The target is a glyoxalase from Fibrella.

Target sequence: MMHDTSQNRDEGLLALRPEVATEPTTSNPAEAFQNGTLRPILKLQNELVLGLFRDYLTKRKQLGLEGRFARLPRPEQEAYIDHSVRTDQKFKNLLVGVVIGQFTTGEWTAFRIDEAELTRRTVQLIVQRLCSQIDLLVH

Starting minibinder sequence: MKFDFKSIKEVVRYAREQNSPVVLLAYLMSLPGGGKERKTVKEIVREHMEELGLKDDSEVERYLSKMRERYREVFGEDPKDKEYNVN

Computed backbone of the complex, before any changes:
Amino acid sequence: MMHDTSQNRDEGLLALRPEVATEPTTSNPAEAFQNGTLRPILKLQNELVLGLFRDYLTKRKQLGLEGRFARLPRPEQEAYIDHSVRTDQKFKNLLVGVVIGQFTTGEWTAFRIDEAELTRRTVQLIVQRLCSQIDLLVH
Amino acid sequence: MKFDFKSIKEVVRYAREQNSPVVLLAYLMSLPGGGKERKTVKEIVREHMEELGLKDDSEVERYLSKMRERYREVFGEDPKDKEYNVN
């Protein structure tokens, strides 16, 4: 009996998903997708996302002993992260792709229905996750 | 702190509280383009000058200059001139 490759991949992807903190129940489909799909994937991909942003900072000479990012006041570190992820389209697309790459077939179908909104929410969660872990970025 | 401002007024207050003009500029530059009402950074700062503690046009100009200078220090490039949406 031949396995459906898409079915096998979907099952494997779901098996990797970590548990995440409980979120309030919602009737908003975009928020439900955020809580059921995006948050678990971002937790799964956390180390990669941190590594990609650390690499981004390094290439822009923002890390190291004399790196500017580590010495910024926290509000400016957060502004740097937010601004960089939202306005550097190549980098934004890379990070969003890291998340989309973990979607099941059904999740991709759902994402496409409301792509602009769910991309916006994905970007927002990436920024929030990076800002909450600034200490890990600079050490 | 989540970087999740709901309005320009909110980010103005935050920038004042943190004494960080560049936070306001970075926020404005990250806003999506297009919209029915557009304003320059100068116009936005002038509209909120009381909340920013700015007493006259001279102080507005100094604030804008500090904001642009800090942007160059933080991001390593000049900020782009453009108009920003207001709600």
């Amino acid at each position: 009996m031949m396995h459906d490759t898409s079915q096998n991949r979907d099952e494997g992807l779901l098996a990797l998903r970590p548990e995440v903190a409980t979120e309030p129940t919602t009737s908003n489909p975009a928020e439900a997708f955020q809580n059921g799909t995006l948050r678990p994937i971002l937790k799964l991909q956390n180390e990669l996302v941190l590594g990609l942003f650390r690499d981004y900072l390094t290439k822009r000479k923002q890390l190291g002993l004399e790196g500017r990012f580590a010495r910024l006041p926290r509000p400016e570190q957060e502004a740097y992260i937010d601004h960089s992820v939202r306005t550097d389209q190549k980098f934004k697309n890379l990070l969003v792709g890291v998340v989309i790459g973990q979607f099941t077939t059904g999740e991709w179908t759902a994402f496409r229905i409301d792509e602009a909104e769910l991309t916006r929410r994905t970007v927002q969660l990436i920024v929030q996750r990076l800002c909450s872990q600034i200490d890990l970025l600079v050490h | 702190m989540k970087f999740d401002f709901k309005s320009i007024k909110e980010v103005v207050r935050y920038a004042r509280e943190q004494n960080s003009p560049v936070v306001l500029l970075a926020y404005l530059m990250s806003l999506p383009g297009g919209g029915k009402e557009r304003k320059t950074v100068k116009e936005i700062v002038r509209e909120h000058m009381e909340e920013l503690g700015l007493k006259d046009d001279s102080e507005v100009e100094r604030y804008l200059s500090k904001m642009r200078e800090r942007y160059r220090e933080v991001f390593g490039e000049d900020p782009k001139d453009k108009e920003y949406n207001v709600n």

All structures and outcomes here come from computation, not from experiment.

The first trial makes E73->H in the binder, where the glutamate's backbone hydrogen-bonds to target R68. Predicted binding deteriorates. Histidine keeps that bond and rests against R68, but binder S20 and S30 lose their hydrogen bonds to target E76 and H83, so the cost may come from a shift across the interface.

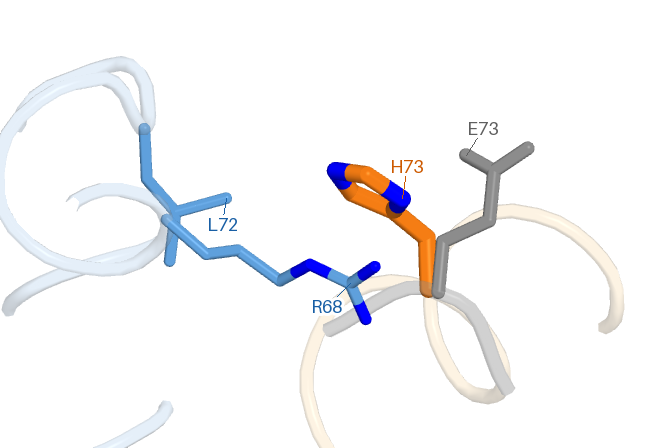
E73->H near target R68 and L72, with the old side chain gray, the new one orange and target residues blue. Here and below, any dashes link polar atoms that lie close in one sampled model; the text counts only contacts that most of the models share.

The second trial returns to the starting design with M1->Q and V74->E, replacing residues that touch target E78 and L72, respectively. In summary, a large predicted setback. No reliable bound arrangement emerges. A charge beside the nonpolar L72 is a plausible cause, though neither mutation is tested alone.

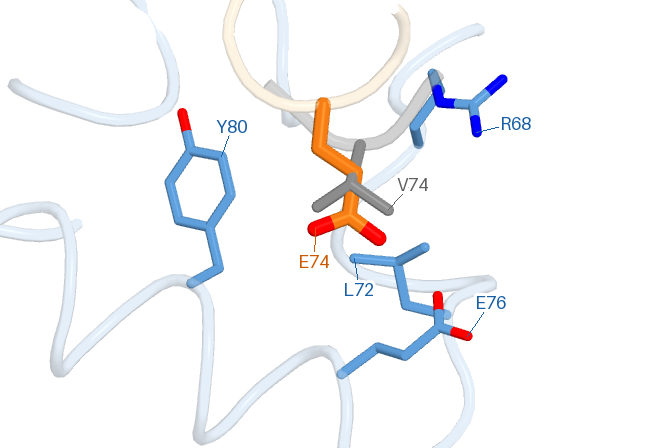
V74->E with target R68, L72, E76 and Y80.

The third trial pairs M29->D and G33->P. M29, in the binder's second helix, lies against target H83, while loop residue G33 has no lasting contact. The verdict is improved predicted binding, and both mutations are carried forward. D29 adds a hydrogen bond to H83 as binder S30 loses its own, and P33 stays off the target. Aspartate may suit the polar histidine ring, and proline may stiffen the loop, but their effects cannot be separated.

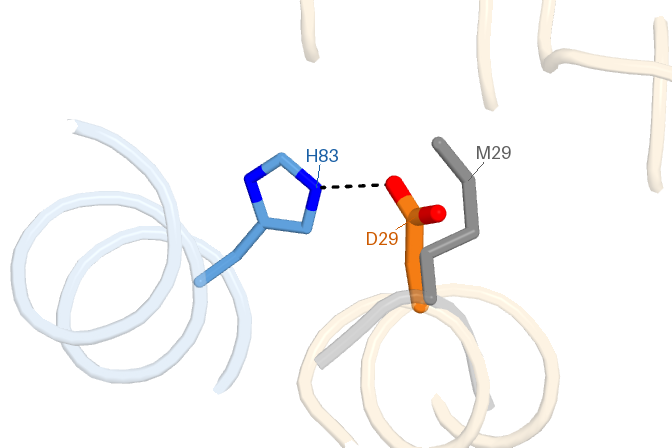
M29->D with target H83.

The fourth trial combines S20->T, R70->H and E73->D. S20 hydrogen-bonds to target E76, R70 forms a salt bridge with it, and E73 bonds through its backbone to target R68. Modelled binding is severely impaired relative to the best design so far. The binder's placement becomes uncertain, perhaps because the short, mostly neutral histidine cannot replace arginine opposite E76.

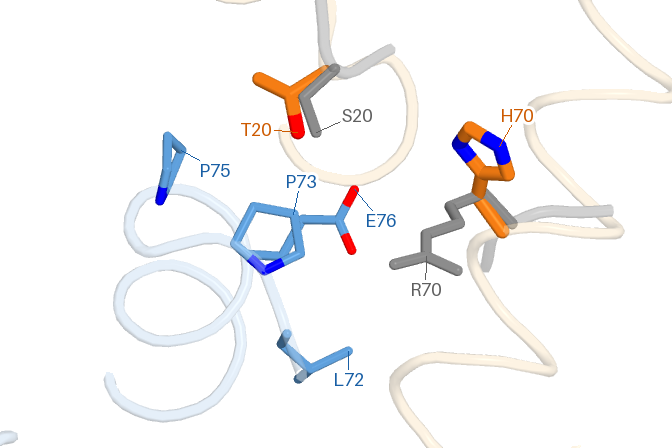
S20->T and R70->H with target L72, P73, P75 and E76.

The fifth trial makes F3->L, S20->K and Y71->H. F3 lies across target E78, A79 and D82, while S20 and Y71 hydrogen-bond to target E76 and H83. These mutations are predicted to render the binder far less sticky. With no dependable complex to inspect, any of them could be responsible, although disturbing both hydrogen bonds is a reasonable suspicion.

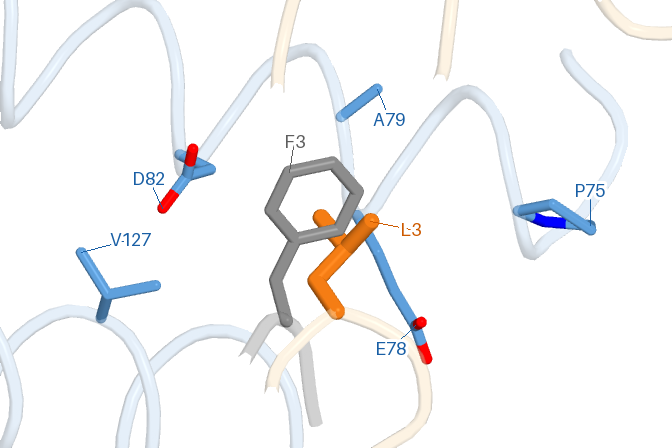
F3->L with target P75, E78, A79, D82 and V127.

The sixth trial makes V23->F, at a second-helix position touching target P75. Predicted binding deteriorates sharply. The binder finds no well-defined position, suggesting that an aromatic ring is too large for the space valine fills.

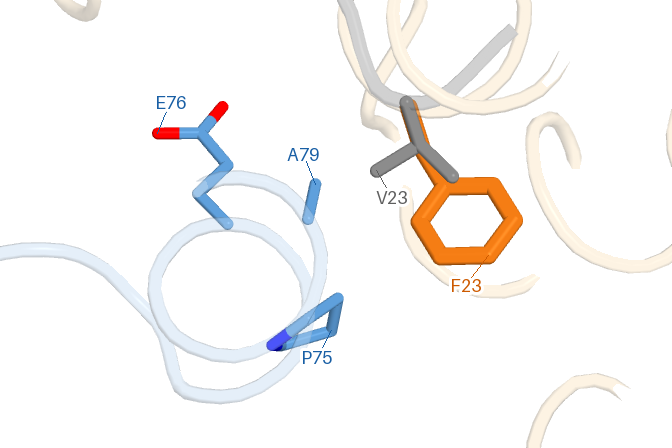
V23->F with target P75, E76 and A79.

The seventh trial pairs M1->F and F75->H. M1 now only grazes target C131, while F75, in the fourth helix, sits against target Y80 and H83. Overall, a large computed setback. F1 gains contact with target E78 and H75 keeps both ring partners, but binder A26 no longer rests on H83. The smaller, more polar histidine may cover this aromatic patch poorly.

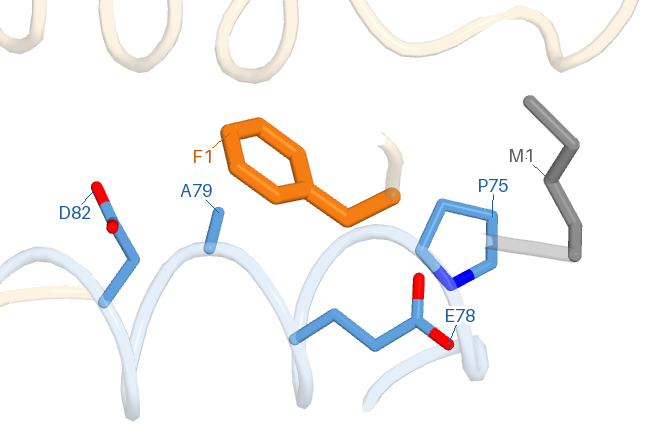
M1->F with target P75, E78, A79 and D82, the old binder overlaid on the new pose.

The eighth trial combines Y14->R, A26->L and S30->D. Y14 touches target P75, A26 touches target H83, and S30 hydrogen-bonds to target D82 while leaning on R86. The verdict is greatly reduced predicted binding. No trustworthy complex results. Leucine might crowd H83, and aspartate might repel D82.

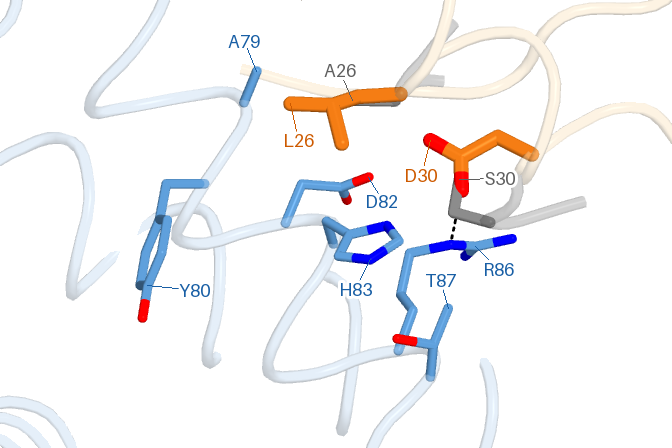
A26->L and S30->D with target A79, Y80, D82, H83, R86 and T87.

The ninth trial makes V22->Y, against target E76, and S30->K, beside target D82 and R86. Binding is predicted to be badly impaired. The bound geometry is unresolved. Both replacements are much larger and may not fit, and lysine could also repel R86.

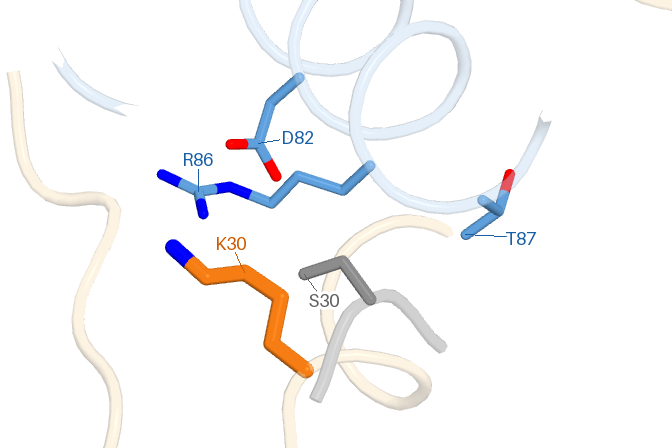
S30->K with target D82, R86 and T87.

The tenth trial combines F3->L, Y27->L and R68->K in the binder. Only F3 has steady contacts, with target E78, A79 and D82. The set renders the binder stickier in the prediction, giving a new best design so far. L27 settles onto A79 and D82, while L3 reaches target V127 and bonds through its backbone to target R86. Binder D4 gains a salt bridge with target R120, S20 lets go of target E76, and K68 makes no steady contact. Leucine covering the small, nonpolar A79 is an attractive explanation, though this trial does not isolate it.

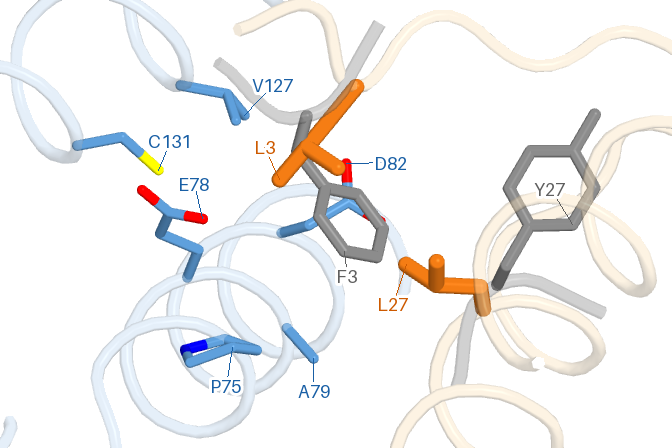
F3->L and Y27->L with target P75, E78, A79, D82, V127 and C131.

The eleventh trial pairs M1->H and Y14->N. M1 rests on target E78, which Y14 only brushes. In short, a major predicted setback. Neither new residue holds a contact, and binder L3 loses its grip on target E78, D82 and R86. The original residues may help position the binder's N-terminal loop.

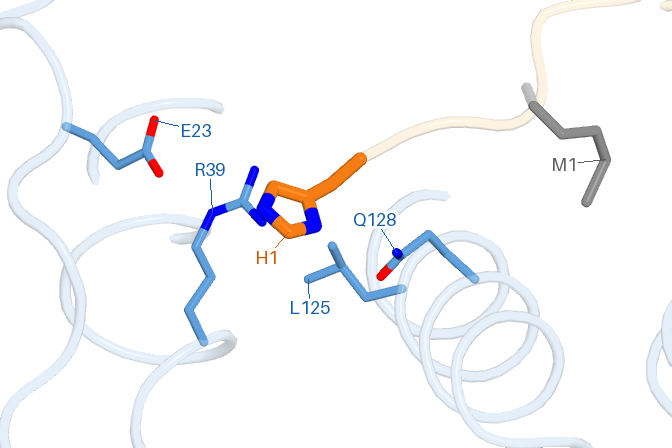
M1->H with target E23, R39, L125 and Q128, the old binder overlaid on the new pose.

The twelfth trial makes L27->P, where leucine covers target A79 and D82. The verdict is much weaker predicted binding. Proline holds neither contact, and the salt bridge from binder D4 to target R120 disappears. Besides removing packing, proline probably distorts the second helix, since it lacks a backbone amide hydrogen.

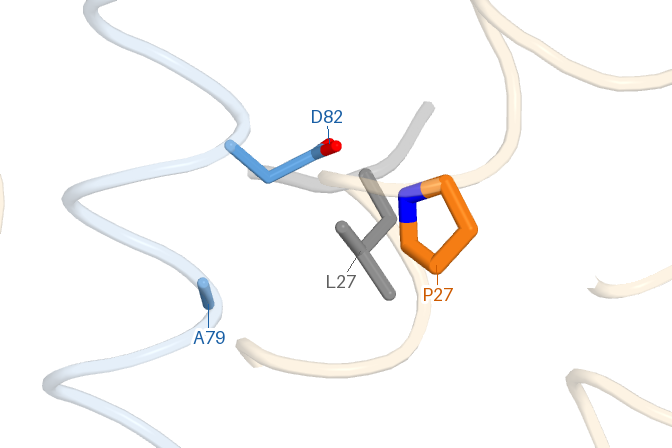
L27->P with target A79 and D82.

The thirteenth trial makes E47->D, at a third-helix position with no stable target contact. Modelled binding is improved, and the mutation is kept. D47 also stays off the target. Elsewhere, binder S20 and A26 gain hydrogen bonds to target E76 and H83, and D29 meets target T87, while L3 and D4 lose their links to target R86 and R120. These contacts do not explain how the distant mutation helps.

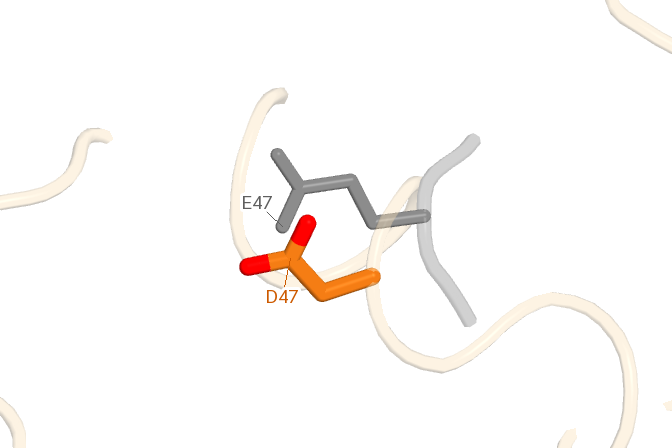
E47->D, with no target residue close enough to draw.

The fourteenth trial combines D4->R, Q18->K and L27->P. D4 skims target Q124 and Q128, Q18 touches target P75, and L27 covers target A79 and D82. The binder is predicted to become far less sticky. R4 and K18 keep similar contacts, but P27 loses both partners, and binder A26 and D29 release target H83 and T87. Given its effect alone, proline is the likeliest cause.

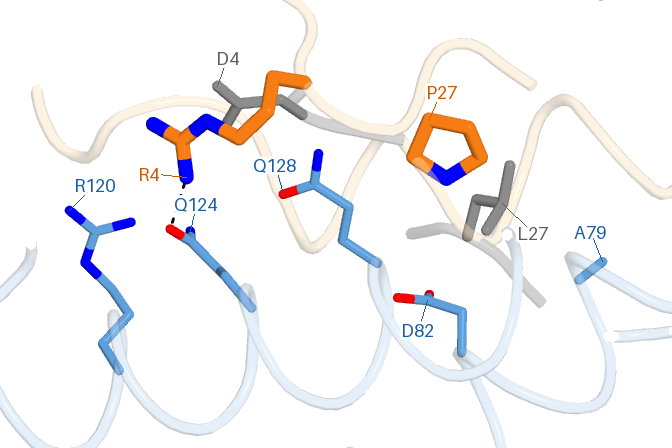
D4->R and L27->P with target A79, D82, R120, Q124 and Q128.

The fifteenth trial makes Y71->H, F75->H and G76->N. Y71 hydrogen-bonds to target H83, F75 lies against target Y80 and H83, and G76 grazes target Q62. Predicted binding deteriorates greatly. No convincing complex forms. As in the earlier trial containing F75->H, this patch may need larger, less polar rings.

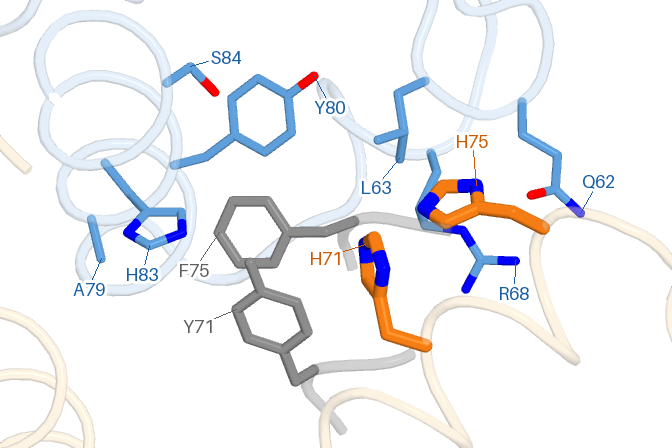
F75->H and Y71->H near target Q62, Y80 and H83, the variant overlaid on the earlier design's pose.

The sixteenth trial combines D29->Y, R70->K and E73->K. D29 touches target T87, R70 pairs with target E76 close to target R68, and the backbone of E73 bonds to R68. Taken together, a large predicted setback. The salt bridge and backbone bond survive and Y29 touches target H83 and T87, though binder P32 leaves target R120. The contacts offer little explanation, but reversing the charge beside R68 may be costly.

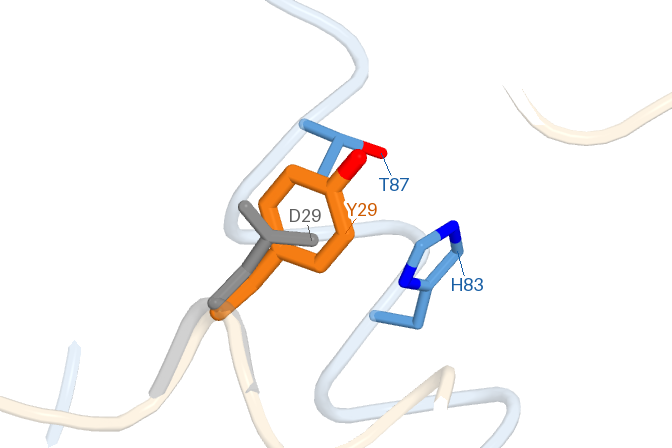
D29->Y with target H83 and T87.

The best design overall comes from the thirteenth trial and carries F3->L, Y27->L, M29->D, G33->P, E47->D and R68->K. It is predicted to bind far better than the starting design.

Final sequence: MKLDFKSIKEVVRYAREQNSPVVLLALLDSLPPGGKERKTVKEIVRDHMEELGLKDDSEVERYLSKMKERYREVFGEDPKDKEYNVN

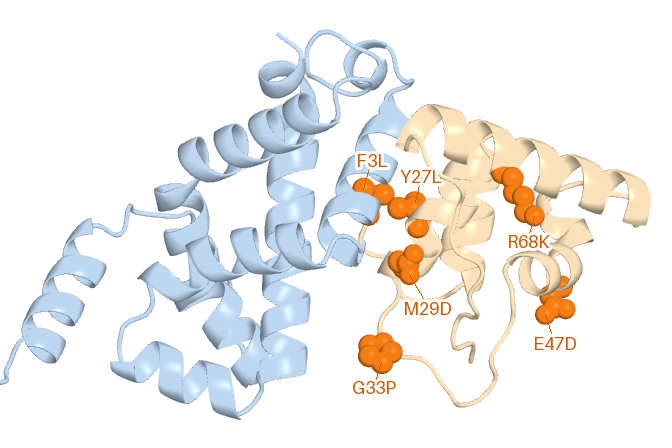
The final complex, with the target pale blue, the binder pale orange and the side chains that differ from the start as orange spheres.

The predictions favor a binder whose second and fourth helices fit closely against the target surface from P75 to T87. On the second helix, that means compact side chains at binder positions 22, 23, 26 and 30, leucine at 27 over target A79 and D82, and aspartate at 29. On the fourth, it means aromatic Y71 and F75 around target H83 and Y80, and nonpolar V74 against target L72. Binder S20 and R70 supply a hydroxyl and a positive charge to target E76, while L3 and Y14 meet target E78.

The clearest things to avoid, each predicted to weaken binding on its own, are phenylalanine at 23, proline at 27 and, less severely, histidine at 73. Most other preferences rest on grouped mutations and are less certain. The predictions also favor aspartate at 47, so positions away from the interface deserve a test too.